Interviewer: An arginine, flanked by others along a helix, marks the site on our target, a bacterial corrinoid adenosyltransferase.

The target sequence is: MTSPGAGSPSTASSGCDTFWHGSAPTWLPVRARVRLRPPRGAGRESRRANESSVTRIYTRTGDSGETGLFGGARVSKDHPRVRAYGSVDELNAVLGLARAAGPSQEIDAILERLQHQLFDLGAELATPDAADRAGGHIARATPERVAALERDIDRFQDRLPPLRQFVLPGGTPAASALHHARTVARRAERAIVRLASSEPVNPELLKYVNRLSDLLFVLARAANHAAGRAEPTWTPSA

The starting minibinder, 70 residues long, is: GLEEVIKELEEIIAQEKELVELQEAALKFAEANPGKVKKEYADSFRSILEEDKADYQFMLEFLEELKAMQ

Folding the sequences together gives this model.
């Protein structure tokens, strides 16, 4: 599995140690931006696509441990589909907390749009035959919505200094909440992939959640930068 | 310290390995069910899988670098 070594960067010289000074941190890896080289696409936000399209995502029956899906099917609360849309619902709530933490107006506006789109994603996940069933009322994840996330990532990344160290989840309250939201987004992604291993799932929905975790990381950085705060970084202890 | 960071990264890597395994299962399901899952969906899942594998490989290489600093 592992590439045989190009072992060239194997030794940490004294000069490279500047990346790794400081207190022990968390697990946030720094990844190259190679995954964020999207094809060129023009995105356009739709204003009214999701209004009134979902009055109830699921119903709960009393003590049975079951819940309803769109279309009337009843399934276990442990069913992969219930877990998937529940994780997206949790992510949406966590974005609400991030907004309450007082990010800039620009970031808040982005988070608001993301909340509307996550509501759409939850409705899509709750509807096993979304394309065939809701008569067009369920907004589906699209390549255009994914491309819009990628443009937001690029736009904010262009304002930030290059990332050269592990970033600790922290800084302003908004940045801390956005780092938390990123971890919730990654958990939602795994729940959705688990569903896709046994039922058809729109891959643009999965791409959306994957890109969302990257956007939340970049927005957390941007929140610290806008506040004039140095981002917390991890370095190896001496 | 470094040992604690390495242990945390190992846990993260285990989660990424699980994600890759789940993506492989999703691709297998798509390929085994062409009447239910369009070929375009299978192609998209393959692309997603390749991205997730690259992330996993990056994390393994980073872990190797951290262990070499011990």
């Amino acid at each position: 599995m592992t590439s045989p070594g190009a072992g060239s960067p194997s030794t940490a010289s004294s000069g490279c140690d500047t990346f790794w000074h400081g207190s022990a941190p968390t697990w946030l890896p720094v990844r190259a931006r190679v995954r964020l080289r999207p094809p060129r696409g023009a995105g356009r936000e739709s204003r009214r696509a999701n209004e009134s399209s979902v009055t109830r995502i699921y119903t709960r029956t009393g003590d049975s441990g079951e819940t309803g899906l769109f279309g009337g099917a009843r399934v276990s609360k442990d069913h992969p589909r219930v877990r998937a849309y529940g994780s997206v619902d949790e992510l949406n709530a966590v974005l609400g907390l991030a907004r309450a933490a007082g990010p800039s107006q620009e970031i808040d506006a982005i988070l608001e749009r993301l909340q509307h789109q996550l509501f759409d994603l939850g409705a899509e996940l709750a509807t096993p035959d979304a394309a065939d069933r809701a008569g067009g009322h369920i907004a589906r994840a699209t390549p255009e919505r994914v491309a819009a996330l990628e443009r937001d990532i690029d736009r904010f990344q262009d304002r930030l200094p290059p990332l050269r160290q592990f970033v600790l989840p922290g800084g302003t309250p908004a940045a801390s909440a956005l780092h938390h939201a990123r971890t919730v987004a990654r958990r939602a992604e795994r729940a959705i992939v688990r569903l896709a291993s046994s039922e058809p799932v729109n891959p643009e929905l999965l791409k959306y959640v994957n890109r969302l975790s990257d956007l939340l990381f970049v927005l957390a950085r941007a929140a610290n930068h806008a506040a004039g705060r140095a981002e917390p970084t991890w370095t190896p202890s001496a | 310290g470094l040992e604690e960071v390495i242990k945390e990264l190992e846990e993260i890597i285990a989660q990424e390995k699980e994600l890759v395994e789940l993506q492989e299962a999703a691709l297998k399901f798509a390929e085994a069910n062409p009447g239910k899952v369009k070929k375009e969906y299978a192609d998209s899942f393959r692309s997603i899988l390749e991205e997730d594998k690259a992330d996993y490989q990056f994390m393994l290489e980073f872990l190797e670098e951290l262990k070499a600093m011990q």

How do they fit together?

Designer: That residue is the target's Arg186, and the binder lays its two helices across the surrounding helices and loops. None of these binders has been made or tested, so every structure and binding effect is a prediction.

Interviewer: Is swapping the binder's Phe62 to Ile harmful or helpful?

Designer: Very harmful, the predictions say. In the starting design, this ring on the second helix rests against the target's Trp20 and Phe166. With isoleucine, no reliable bound arrangement emerges, which suggests that a smaller, branched side chain cannot replace a ring among aromatic neighbours.

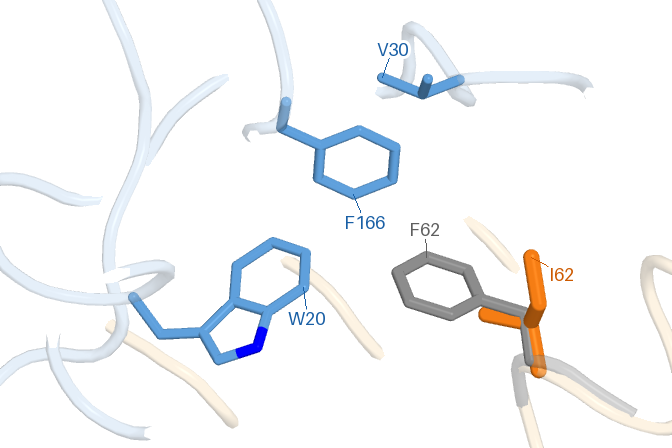
Phe62 to Ile is overlaid on the earlier pose near target Trp20 and Phe166, with the old side chain gray, the new one orange and target residues blue. These views use one predicted model apiece and draw its polar contacts as dashes; some don't hold up in repeat predictions, and the text doesn't count them.

Interviewer: What consequence does Leu60 to Arg have for binding?

Designer: Predicted binding becomes much weaker. Leu60, on the second helix, has no lasting target contact, so the interface doesn't explain why the mutant's placement becomes uncertain. The charge may disturb the binder's own packing.

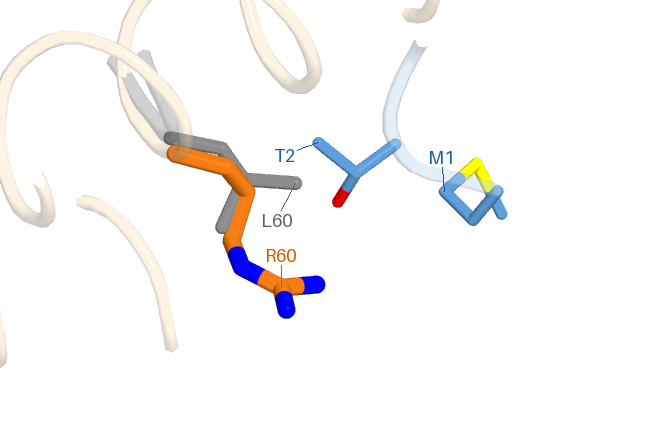
Leu60 to Arg is overlaid on the earlier pose near target Met1 and Thr2.

Interviewer: How would you describe the impact of Ile12 to Val with Asp52 to Pro?

Designer: Strongly negative, with no convincing complex predicted. Ile12 on the first helix touches the target's Trp27, while Asp52 on the second sits near the like charge of target Glu189. Proline may break the helix, outweighing any relief from repulsion, but the swaps aren't separated.

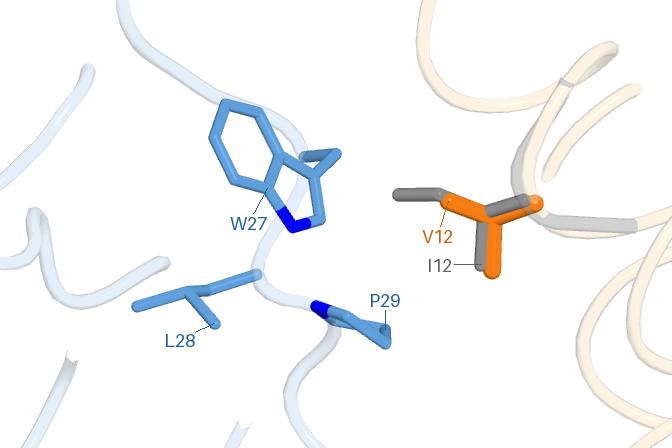
Ile12 to Val is overlaid on the earlier pose beside target Trp27, Leu28 and Pro29.

Interviewer: Verdict on Leu19 to Gly with Phe58 to Ile?

Designer: Highly detrimental in the prediction, which cannot place this mutant reliably. Leu19 on the first helix lies against the target's Glu189, Arg190 and Val193, whereas Phe58 on the second has no consistent partner. Glycine removes that packing and tends to loosen helices, though either swap could contribute.

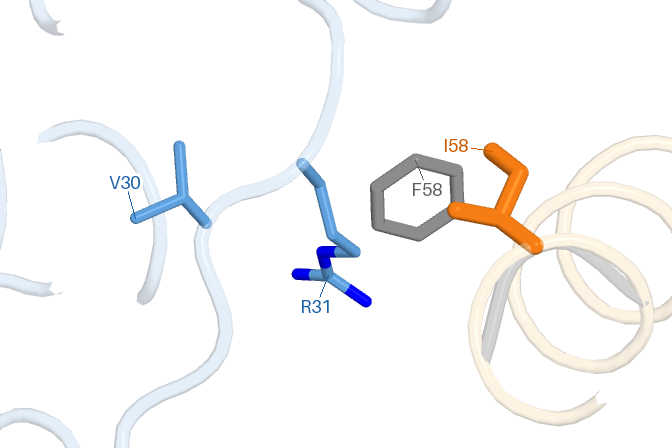
Phe58 to Ile is overlaid on the earlier pose near target Val30 and Arg31.

Interviewer: Is Ile12 to Glu harmful or helpful?

Designer: Very helpful, as computed. The side chain trades its contact with target Trp27 for a salt bridge to target Arg186, so an acid seems to suit this basic patch. The binder shifts, bringing Leu22 against the target's Arg190 and Met69 against its Pro236. This mutant becomes the current lead.

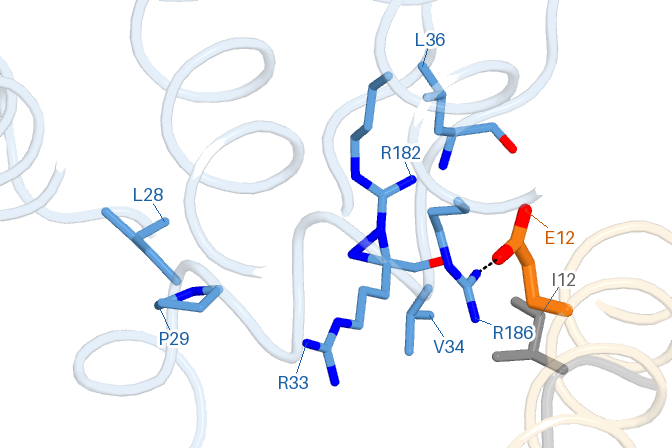
Ile12 to Glu is shown with target Arg33, Arg182 and Arg186.

Interviewer: What does Tyr41 to Val do to binding?

Designer: It is expected to become much weaker than the current lead's. Tyr41, early in the second helix, covers the target's Val201, Asn202 and Pro203. With valine there is no trustworthy pose, leaving the cause unclear.

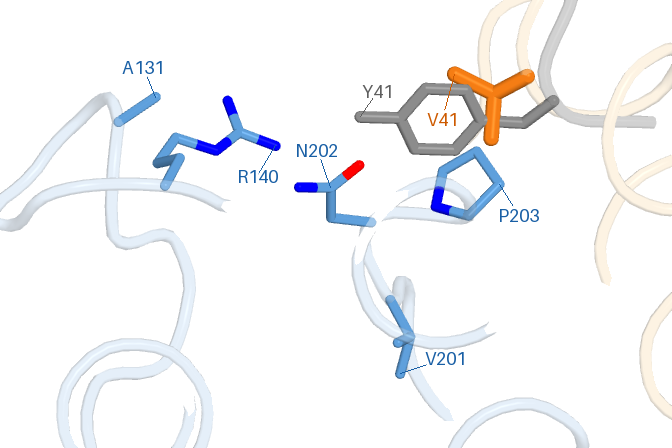
Tyr41 to Val is shown with target Val201, Asn202 and Pro203.

Interviewer: How would you describe the impact of Glu16 to Gln with Tyr41 to Asp?

Designer: Strongly positive, by prediction, and both swaps enter the current lead. On the first helix, Glu16's salt bridges to target Arg33 and Arg186 give way to a hydrogen bond with Arg186. Asp41 keeps only the target's Pro203, and the pose moves. These sparser contacts don't explain the gain, although Gln16 might ease repulsion with the binder's Glu12. Neither swap can take sole credit, but position 41 evidently can do without a ring here.

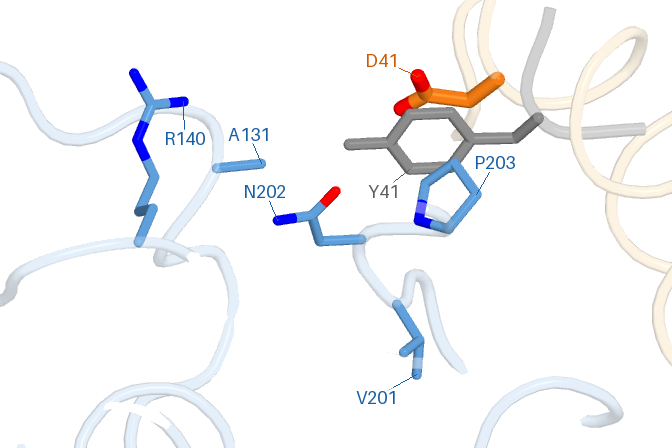
Tyr41 to Asp is shown with target Arg140, Val201, Asn202 and Pro203.

Interviewer: Verdict on Gly1 to Leu with Gln23 to Ile?

Designer: Detrimental, as modelled. At the binder's tip, leucine settles against the target's Trp234, which glycine only grazes. Position 23 on the first helix meets target Val193 either way, so the contacts leave the decline unexplained.

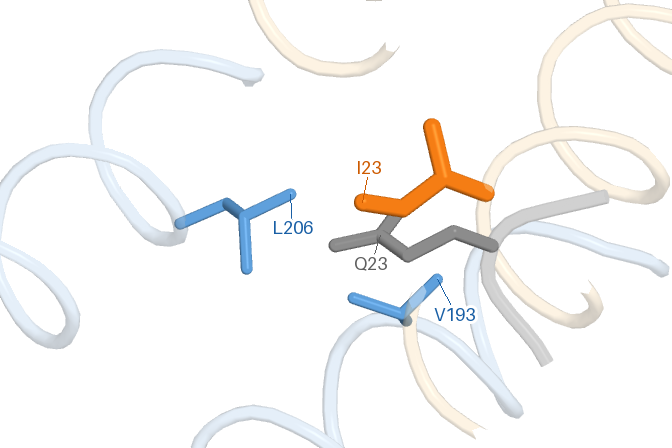
Gln23 to Ile is shown with target Val193 and Leu206.

Interviewer: Is Ala26 to Leu with Phe62 to Gly harmful or helpful?

Designer: Very harmful, according to the prediction. Position 26 on the first helix still meets the target's Ala196, but Gly62 scarcely reaches target Trp27 and Phe166, where the ring sits in the current lead. As the binder moves, Leu19 leaves target Val193, and Phe29 leaves target Glu199 and Pro200. A new hydrogen bond from Asp52 to target Asn210 and contact from Met69 to target Trp234 don't compensate. The missing ring is a plausible cause, though bulk at 26 may contribute.

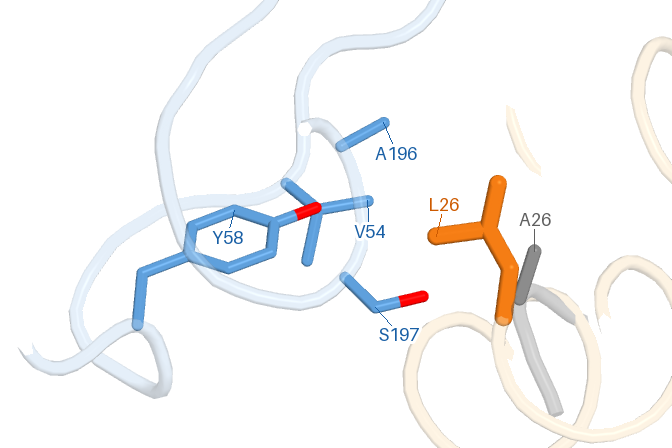
Ala26 to Leu is shown near target Ala196 and Ser197, with the old binder overlaid on the new pose.

Interviewer: What consequence does Glu4 to Lys with Leu9 to Val have?

Designer: Essentially none for predicted binding, so the current lead stays. Neither original residue, both on the first helix, holds the target steadily. Val9 brushes the target's Trp27 and Phe166, while Met59 slips off target Val30.

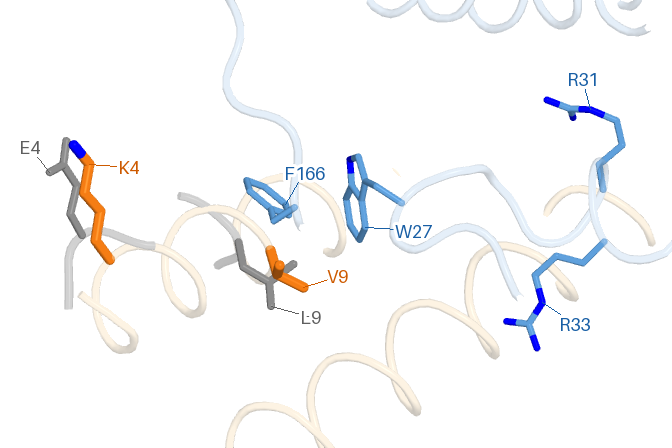
Glu4 to Lys and Leu9 to Val are shown with target Trp27, Arg31, Arg33 and Phe166.

Interviewer: And the impact of Lys36 to Glu?

Designer: Strongly negative, with no dependable docking predicted. Lys36, in the loop between the binder's helices, only skims the target's Pro200, which hardly explains so large an effect. Reversing the charge might unsettle the loop or repel the target's Glu199.

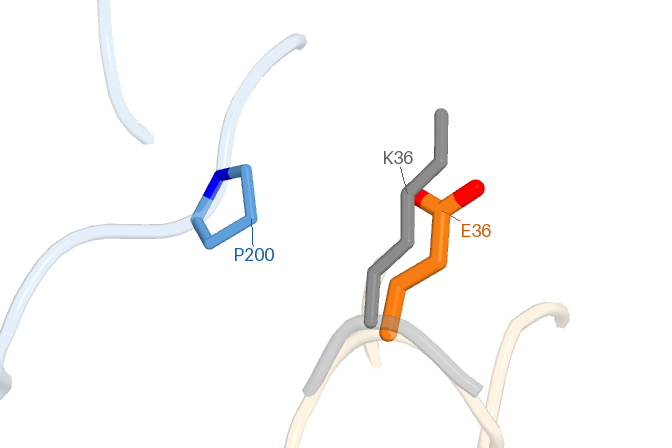
Lys36 to Glu is overlaid on the earlier pose beside target Pro200.

Interviewer: Verdict on Leu19 to Tyr?

Designer: Detrimental to computed binding. Tyrosine keeps leucine's contacts and adds a hydrogen bond to the target's Glu189. However, the binder shifts, Gln15 loses its hydrogen bond and packing with target Arg190, and Glu18 loses its salt bridge to target Arg194. The larger ring seems to cost its neighbours more than it gains.

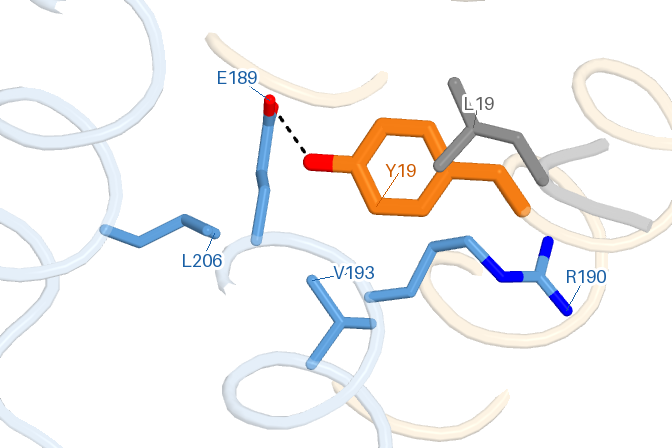
Leu19 to Tyr is shown with target Glu189, Arg190 and Val193.

Interviewer: Is Glu8 to Ser with Phe45 to Tyr harmful or helpful?

Designer: Helpful, the predictions suggest, and both join the current lead. On the second helix, Tyr45 preserves the ring's fit against target Ala196, Pro203 and Leu206, and adds a hydrogen bond to the backbone of target Val201. The pose adjusts, bringing Asp55 onto target Val30. Position 8 on the first helix has no regular partner before or after, so tyrosine's hydroxyl is an attractive explanation, though it isn't isolated.

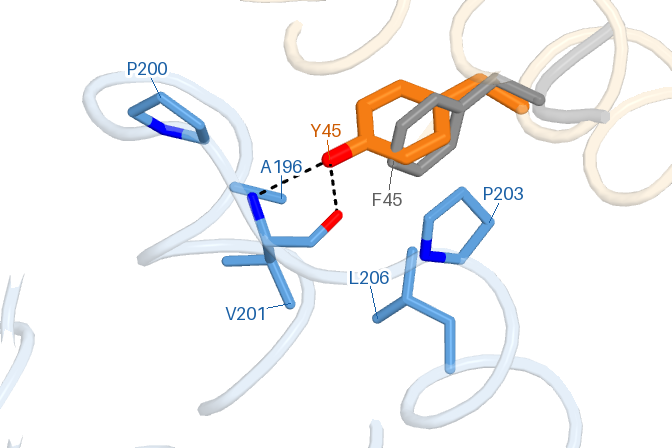
Phe45 to Tyr is shown with target Ala196, Val201, Pro203 and Leu206.

Interviewer: What does Leu9 to Thr do to binding?

Designer: Predicted binding is about unchanged, and the swap isn't kept. Neither side chain engages the target consistently, which may explain the tolerance, although a shift takes Asp55 off target Val30.

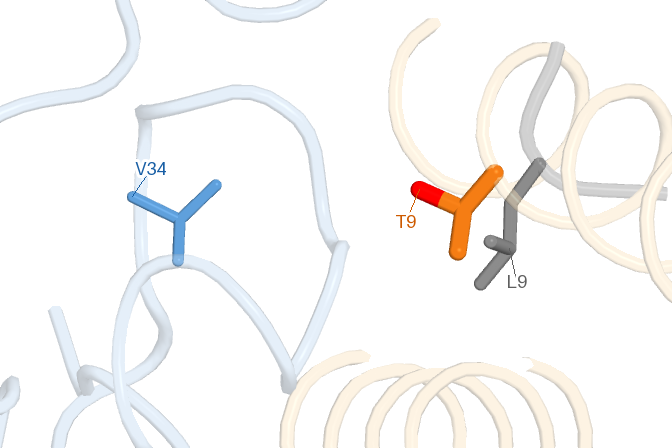
Leu9 to Thr is shown with target Val34.

Interviewer: How would you describe the impact of Val37 to Leu?

Designer: Negligible, as modelled, so valine stays. Either residue in the binder's loop rests on the target's Pro200, and the extra carbon appears to add little. Asp55 and Phe58 lose their packing against target Val30 as the pose changes.

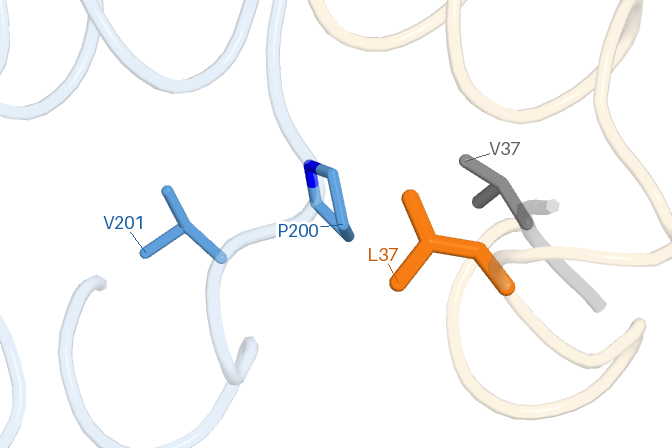
Val37 to Leu is shown with target Pro200 and Val201.

Interviewer: Verdict on Phe29 to Trp with Glu65 to Tyr?

Designer: Neutral in the prediction, and neither is carried forward. Late in the first helix, tryptophan covers the same target stretch as phenylalanine, Ser197 through Pro200. Unlike glutamate, Tyr65 on the second helix reaches target Cys16 and Trp20, hydrogen bonding to the latter. The shifted binder also gains contact from Ala26 to target Ser197 and from Phe62 to target Phe19, but loses some packing at target Val193 and Val30. Gains and losses may cancel.

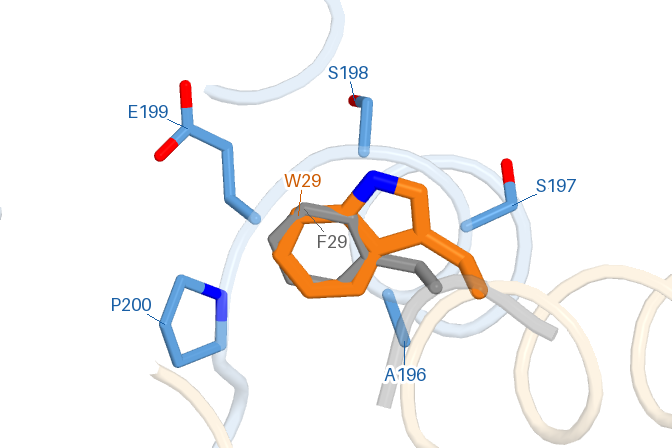
Phe29 to Trp is shown with target Ser197, Ser198, Glu199 and Pro200.

Interviewer: Is Gln23 to Leu with Phe29 to Lys harmful or helpful?

Designer: Very harmful to expected binding. Leu23 still meets the target's Val193, but Lys29 retains only target Ser198, touching it and hydrogen bonding to its backbone. In the altered pose, Glu18 and Leu22 stop packing against target Arg190, and Tyr45 leaves target Ala196. Losing the broad ring probably matters, though Leu23 may share the blame.

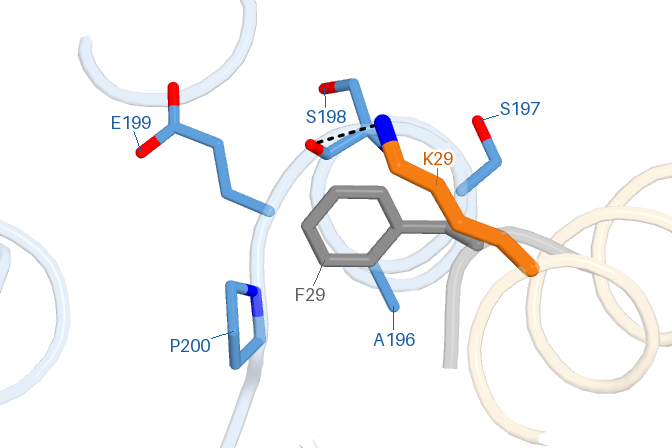
Phe29 to Lys is shown with target Ser197, Ser198, Glu199 and Pro200.

Interviewer: Which design comes out best overall?

Designer: The one carrying Glu8 to Ser, Ile12 to Glu, Glu16 to Gln, Tyr41 to Asp and Phe45 to Tyr. Its interface is confidently modelled, and its predicted binding is far better than the starting design's.

Its sequence is: GLEEVIKSLEEEIAQQKELVELQEAALKFAEANPGKVKKEDADSYRSILEEDKADYQFMLEFLEELKAMQ

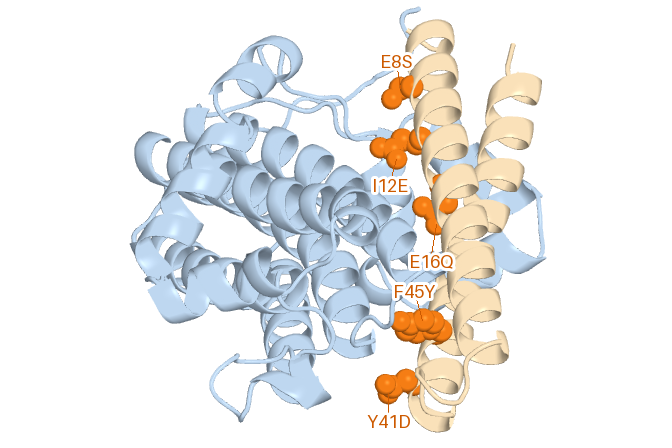
The whole final complex is shown with the target pale blue, the binder pale orange and side chains that differ from the start as orange spheres.

Interviewer: What does this target want from a binder?

Designer: The predictions favor acids and amides facing its arginines: binder Glu12 at target Arg182 and Arg186, Gln16 at Arg186, Gln15 at Arg190, and Glu18 at Arg190 and Arg194. On the second helix, Glu51 and Asp55 pair with target Arg211 and Arg33, respectively.

They also favor leucines at binder positions 19 and 22 over target Val193, an aromatic ring at 29 beside target Pro200, and phenylalanine at 62 against target Phe166. Tyr45 and Asp41, each introduced alongside another swap, meet target Pro203. Binder positions 9 and 37 tolerate the substitutions tried.

They disfavor Tyr19, Glu36, Val41, Arg60 and Ile62 in the binder, so even positions with little target contact need care. With less certainty, because those swaps come in pairs, they also argue against glycine or proline within the helices, aliphatic side chains at 23 and lysine at 29.